# Shaping a minibinder against a DUF5680 protein

The starting design is a 64-residue minibinder that lays its second and third helices, and the loop between them, against a DUF5680 domain-containing protein from a Candidatus Pacearchaeota archaeon. All structures and changes in binding described here are computed predictions, not laboratory measurements.

Target, possibly one domain of the full protein: MENGKAKLGKLEIGLDQLAKFIVKAKKNCYAGNGQEERLRDGSKVLTFQDGDFHYTDNYAGFYQAPGTEIVRWQKADGQRLWQMSYHGRMLPEFRENEEFAKLTFRFLKLALSEASQDKPFRGPEWDNGFRIDDWRFSNWLYKTKTEGNLTNFRGKERIFNELGNEVFSQDYIGGLVIPKD

Starting binder: MKEEDVLKAIAENAHSEELLELFKMMLNNYRIVQKSSRNKGQGAKTIEEVFEIAMRIVERAKKA

Co-folded model of the target and the binder:
Amino acid sequence: MENGKAKLGKLEIGLDQLAKFIVKAKKNCYAGNGQEERLRDGSKVLTFQDGDFHYTDNYAGFYQAPGTEIVRWQKADGQRLWQMSYHGRMLPEFRENEEFAKLTFRFLKLALSEASQDKPFRGPEWDNGFRIDDWRFSNWLYKTKTEGNLTNFRGKERIFNELGNEVFSQDYIGGLVIPKD
Amino acid sequence: MKEEDVLKAIAENAHSEELLELFKMMLNNYRIVQKSSRNKGQGAKTIEEVFEIAMRIVERAKKA
Repeated sequence: MENGKAKLGKLEIGLDQLAKFIVKAKKNCYAGNGQEERLRDGSKVLTFQDGDFHYTDNYAGFYQAPGTEIVRWQKADGQRLWQMSYHGRMLPEFRENEEFAKLTFRFLKLALSEASQDKPFRGPEWDNGFRIDDWRFSNWLYKTKTEGNLTNFRGKERIFNELGNEVFSQDYIGGLVIPKD
Repeated sequence: MKEEDVLKAIAENAHSEELLELFKMMLNNYRIVQKSSRNKGQGAKTIEEVFEIAMRIVERAKKA
């Protein structure tokens, strides 16, 4: 099964269709300031449904906020198809400055809104990094690099502030969920 | 140039509360980096460079 498809047990899904959905979900959820539901364990979940795919992004914390994005087939209790786990944080010396962390996360969301179908993992993997023509983020820089592909990948994203200092980083890892036949 | 001179210049040139808050955060970050062992002797901005960056931000904010 190749022509851009994956066999996940009895399901066969298009990888391009999955990547397109992941990008749309990111833009409608965290990057688009989507509605967050608070769970009893103190975590937050964002949910998105489109066509045959269901997406959740569940995370907890603020200055360090690890979480997991999961795509399932058709509905909330459907077959798990794809997962990305992440662990990100404000660097220690910038921790506990709430307003600066909020500003940093706002920049992160802007970078994530530039996610593309060919690399749907995090923000853009441009050689010179992501920048924005907005005085609030003058000289700010987002960089990320992913090894692998939609099937099996890992990477690290970083943000540098107006003074060129790394202030945030996040490691991520993920891929398809391939069940026993 | 002293940090108080930069603060005074920023207060005189910040035409909005949002811009003033941004500069306060920038100066706080400058202080954090000055104290951080991770950045000692390398990559740290001088207060003059911080002032130059602040003034460029003022100019960009005026055009927005």

Residues numbered up to 64 are the binder's; higher numbers are the target's. Binder E18, L19, L22, I57, R60 and A61 surround the target's W135, and E18 forms a salt bridge with R136. M25, N29 and I32 run along target F100 and F94, while S36 and R38 bond to E93. M26, K45 and V50 meet target L163.

Each variant is built on and compared with the reference, the most favorable design up to that point.

## Helix 3 and the W135 patch

R60I+A61I is predicted to be tolerated, leaving affinity about the same. I61 touches the target's W135 as alanine did, while I60 only grazes the ring that arginine lay against. Extra hydrophobic bulk here brings no evident net gain, and the starting design remains the reference.

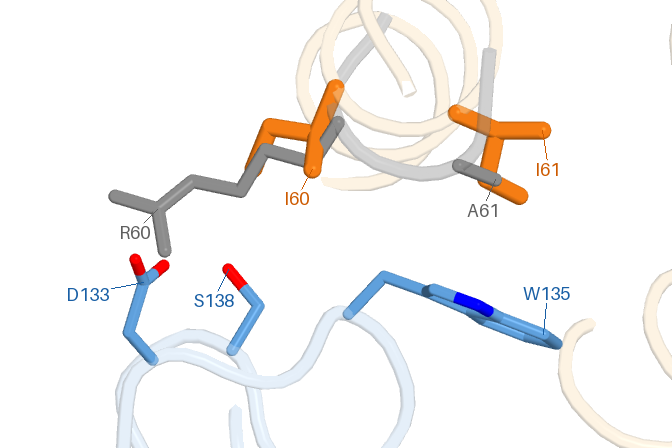
R60I+A61I beside target D133, W135 and S138, with old side chains gray, new ones orange and target residues blue. Each close-up shows one of several predicted models, with close polar atoms joined by dashes; only those that persist from model to model count as bonds in the text.

With I32M+K45M+I57L+R60M, predicted affinity decreases. M45 and M60 preserve contact with L163 and W135, respectively, and M60 also reaches S138. However, L57 loses S138, and M32 leaves F94 and scarcely reaches E93. Replacing the β-branched isoleucines may loosen the fit, but no single swap can be blamed.

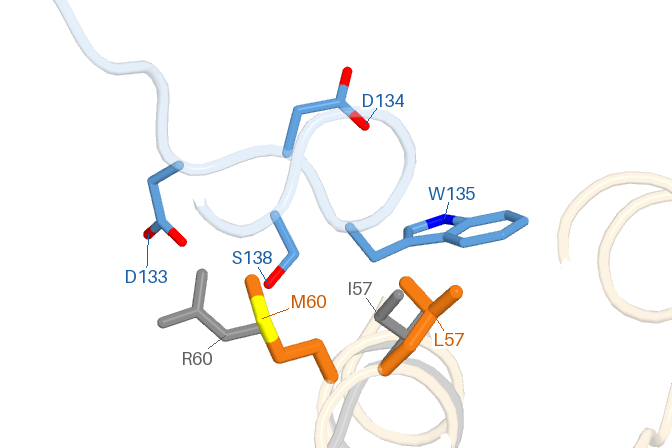
R60M and I57L near target D133, D134, W135 and S138.

L19I+N28S+K45V+V50W is expected to reduce affinity sharply. I19 still meets W135, W50 still meets L163, and position 28 stays peripheral. V45 gives up L163, as does the unchanged M26, and I32 loses F94. The shorter valine and much larger tryptophan may together disturb the packing around L163.

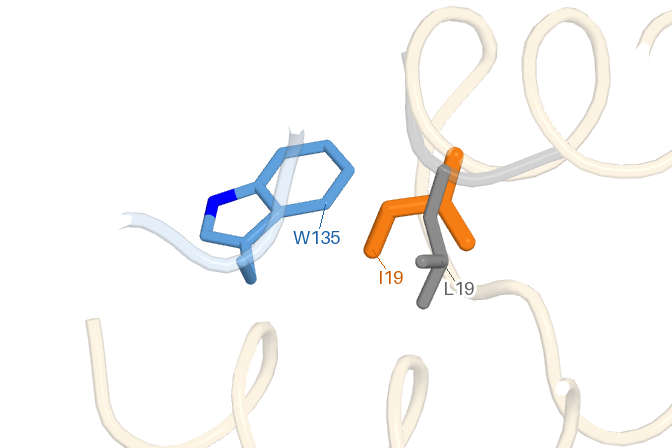
L19I next to target W135.

## The loops and helix 2

Q42K+E52P is predicted to be advantageous and becomes the reference. Neither position touches the target steadily, before or after. Elsewhere, I53 gains L163, and V33 replaces I32 against F94. Proline restricts the backbone and might adjust how helix 3 sits, but the swaps' own contacts do not explain the gain.

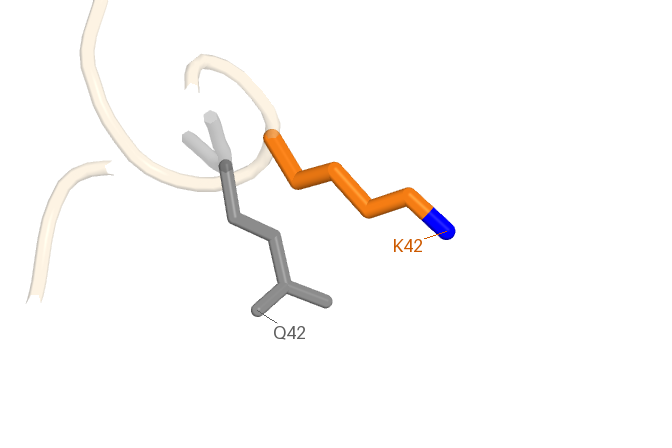
Q42K, with no target residue close enough to be drawn.

The modelled interface deteriorates greatly with E18F+L19T. F18 still lies against W135 and R136 but cannot form glutamate's salt bridge to the arginine. T19 keeps contact with W135, though it offers less nonpolar surface than leucine. Either the lost charge pair or poorer covering of the ring could be responsible.

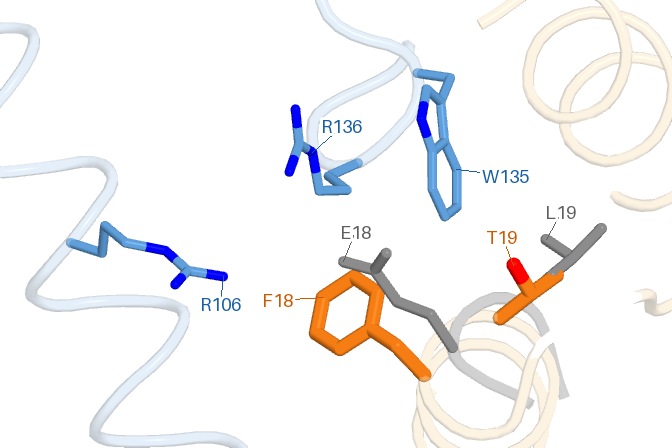
E18F+L19T with target R106, W135 and R136.

A14D+M25R+S37G+A44P is expected to enhance affinity, and all four swaps enter the reference. M25 touched E99 and F100; R25 rests against F100 and L103 and forms a salt bridge with E162. Arginine suits this mixed surface, with a hydrocarbon stem for the nonpolar residues and a positive tip for the carboxylate. P44 adds a contact with L163, whereas D14 and G37 make no steady ones. H15 also gains W135, although M26, N29 and V33 each lose a contact. R25 and P44 are plausible contributors, but neither is isolated.

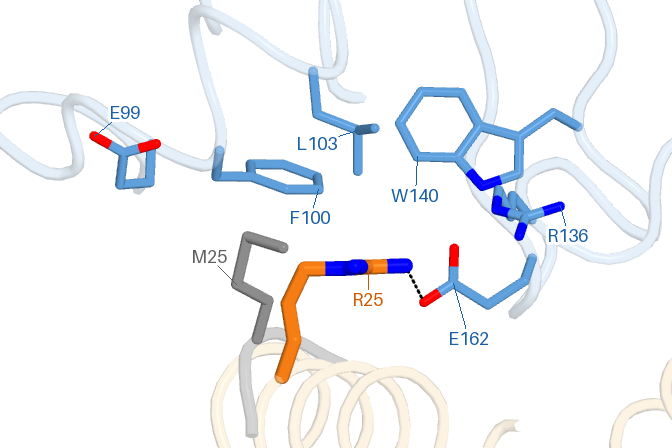
M25R among target E99, F100, L103, R136, W140 and E162.

Predicted affinity falls steeply with E18D+N29E+Y30F+P44K, and the binder shifts on the target. D18 no longer engages W135 or R136, K44 loses L163, and F30 remains marginal, like the tyrosine. Where N29 lay against F94, E29 brings a negative charge close to target E162. Repulsion may encourage the shift, which could in turn explain some lost contacts.

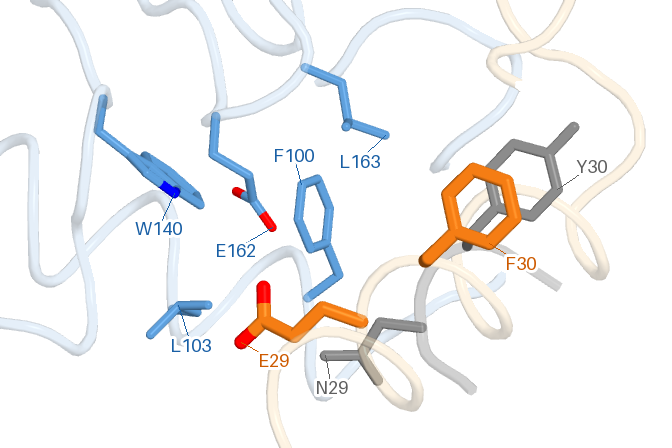
N29E+Y30F near target F100, E162 and L163, with the old binder laid onto the new pose.

R25K+M26L+I32R+A64Y is predicted to be highly damaging and also displaces the binder. L26 adds L163, and Y64 meets W135 and hydrogen-bonds to the backbone of D133. Against these gains, K25 keeps none of arginine's contacts and R32 only brushes E93 and R95. R38 loses its salt bridge to E93, and R60 loses one that it makes to D133 in the reference. The new contacts apparently cannot compensate.

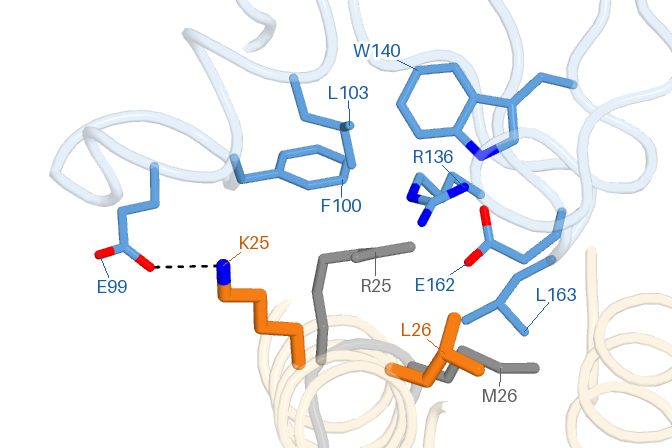
R25K+M26L near target F100, L103, E162 and L163.

## The W135 patch and the connecting loop

L19P+L22N+Y30R+G43S is expected to reduce affinity drastically, and the binder can no longer be placed reliably. Both leucines previously touched W135, whereas Y30 and G43 lay at the fringe of L163. Proline removes a backbone hydrogen-bond donor and may distort helix 2, but there are no dependable new contacts to support that explanation.

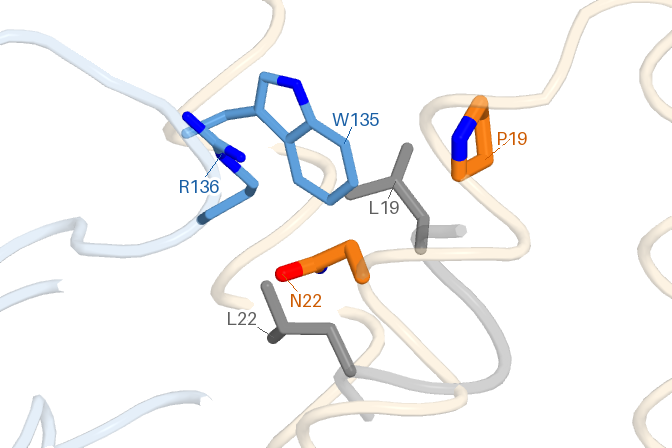
L22N and L19P beside target W135 and R136.

With H15N+L19I+L22E+G43E, predicted affinity again decreases severely, leaving the binding orientation uncertain. Three residues that touched W135 change together, and one becomes charged. The loop also loses the flexibility of glycine at 43. Disruption of the surface around the tryptophan is a reasonable inference, though the individual effects are unknown.

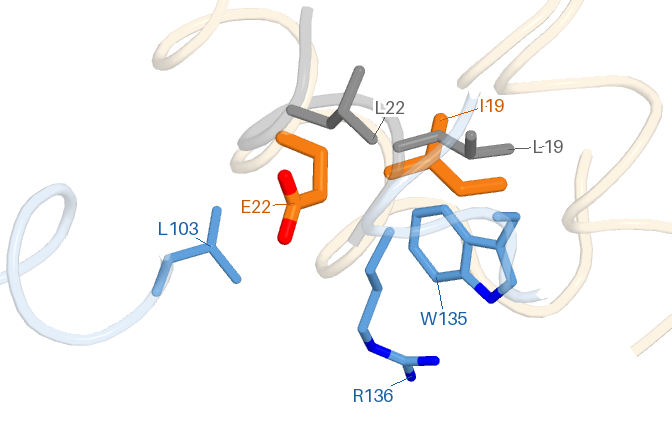
L22E and L19I with target L103, W135 and R136.

E18D+L22N+N39M+K42H leaves predicted affinity essentially unchanged and is not carried forward. This time D18 retains W135 and the R136 salt bridge, while N22 leaves W135. M39 trades a hydrogen bond to the backbone of E166 for packing against E93 and F94. H42 keeps the bond that K42's backbone now makes to N165. R25 loses its salt bridge, but N29 regains F100. Gains may offset losses, and neither L22 nor the R25 bridge appears indispensable.

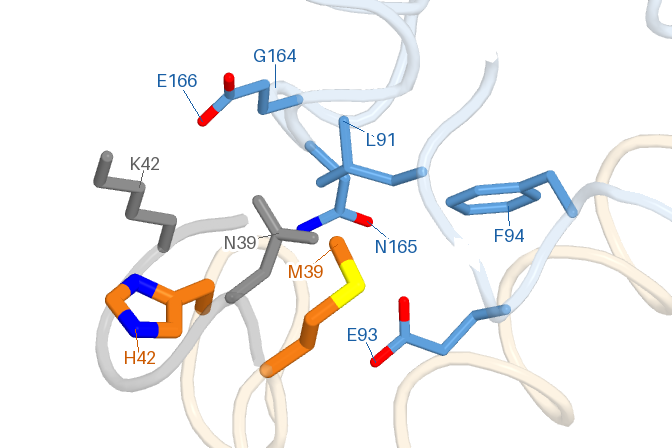
N39M+K42H near target L91, E93, F94, N165 and E166.

E18R+Y30E+I53L+R60H makes the modelled interface deteriorate markedly. E30 gains L163 and a hydrogen bond to N165, and L53 preserves its L163 contact. R18 stays against W135 but, being positive, cannot pair with R136. The shorter H60 only grazes D133, giving up arginine's salt bridge there, its hydrogen bond to S138 and its W135 contact. Losing charge pairs on both sides of the tryptophan probably outweighs the additions.

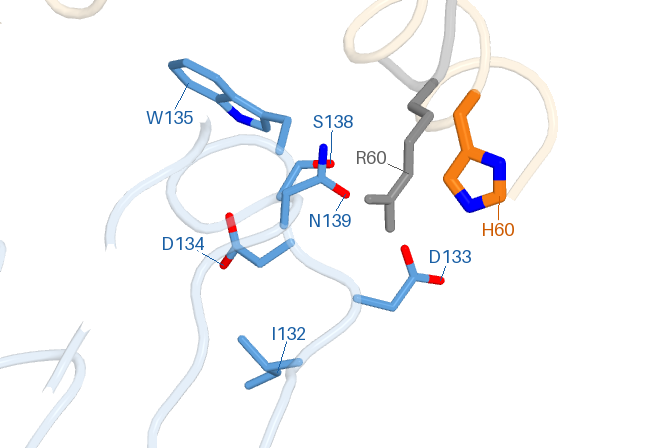
R60H near target D133, W135 and S138.

L19H+N29D+R38Y+P44A is expected to reduce affinity substantially. H19 still meets W135, but A44 loses L163. D29 keeps F94 and hydrogen-bonds to N161, yet places a negative charge near E162, as E29 did. Y38 retains L91 and forms hydrogen bonds with E93 and E166, but forfeits the E93 salt bridge. R60 also loses W135 and S138. New hydrogen bonds seem insufficient to offset poorer charge matching and packing.

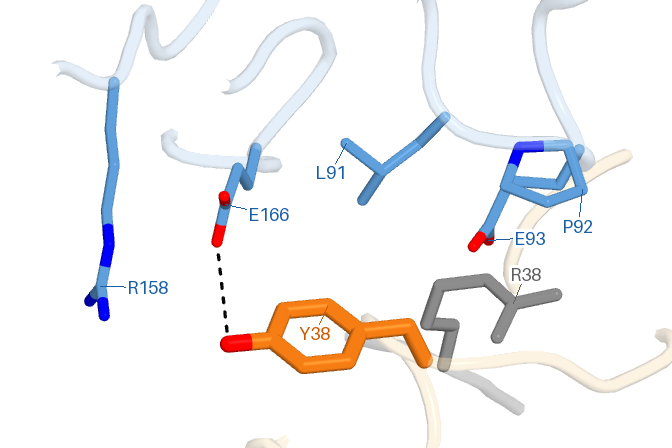
R38Y among target L91, P92, E93, R158 and E166.

## The middle of helix 2 and the L163 contact

R25P+P44I is predicted to be very damaging. I44 maintains contact with L163, but P25 loses F100, L103 and E162 and puts a helix-breaking residue within helix 2. R38 also loses some packing and approaches the like-charged target R89. Position 25 is the likelier cause, although contact alone does not show that isoleucine can replace proline at 44.

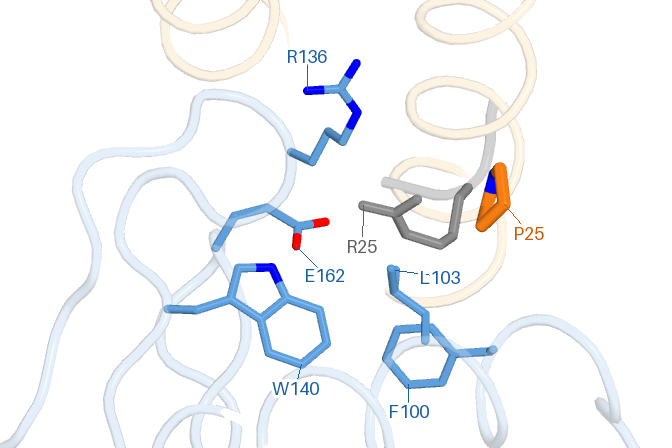
R25P with target F100, L103, R136, W140 and E162.

Predicted affinity decreases with R25K+R60V. Here K25 reproduces arginine's contacts with F100 and L103 and its salt bridge to E162. V60 keeps W135 but cannot bond to D133 or S138, which points toward position 60. The tolerated R60I was made in the starting design, where arginine lacked those bonds, so its value may depend on its surroundings.

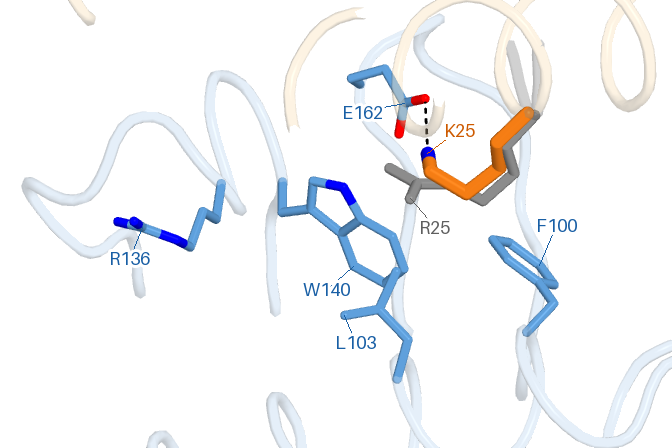
R25K beside target F100, L103, R136, W140 and E162.

N29K+P44L is expected to reduce affinity profoundly, and no trustworthy bound arrangement emerges. The swaps replace the asparagine against F94 and the proline against L163. With acidic residues at 29 also appearing in poor variants, a compact neutral side chain may fit best. However, every swap at 29 coincides with loss of P44, so their effects cannot be separated.

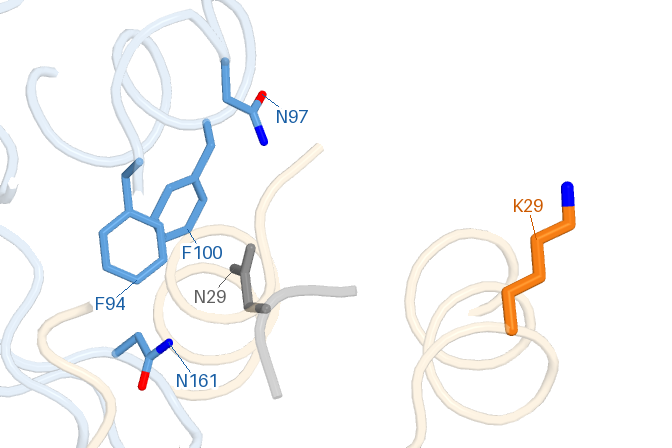
N29K near target F94, N97, F100 and N161, with the variant laid onto the earlier design's pose.

## What the target wants

The best design overall carries A14D+M25R+S37G+Q42K+A44P+E52P. Its interface is confidently modelled, and its predicted affinity exceeds that of the starting design.

Final binder: MKEEDVLKAIAENDHSEELLELFKRMLNNYRIVQKSGRNKGKGPKTIEEVFPIAMRIVERAKKA

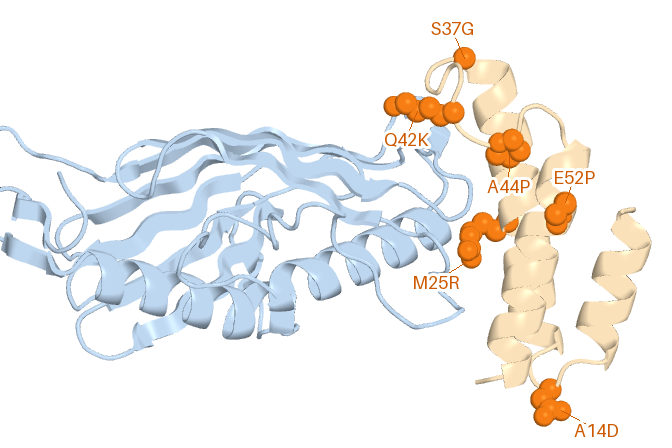
The final complex, with the target pale blue, the binder pale orange and side chains that differ from the start as orange spheres.

The predictions favor a largely nonpolar surround for target W135, supplied by binder L19, L22, I57 and A61 with help from H15. Every variant replacing L19 fares much worse, though always with other swaps, while position 22 can accept asparagine. Beside the ring, they favor an acidic residue at 18 for R136 and arginine at 60 for D133 and S138.

Along helix 2, the preferred arrangement has a long, positive side chain at 25, spanning F100 and L103 toward E162, and neutral asparagine at 29 against F94. S36 and R38 provide a hydrogen bond and a salt bridge to E93. Target L163 is met by P44, V50 and I53, consistent with a preference for modestly sized nonpolar residues.

The predictions argue against proline within helix 2, charge at 29, replacing P44, and removing the charge partners around W135. Because the swaps come in groups, these preferences remain inferences, but extra contacts alone repeatedly fail to improve the modelled interface.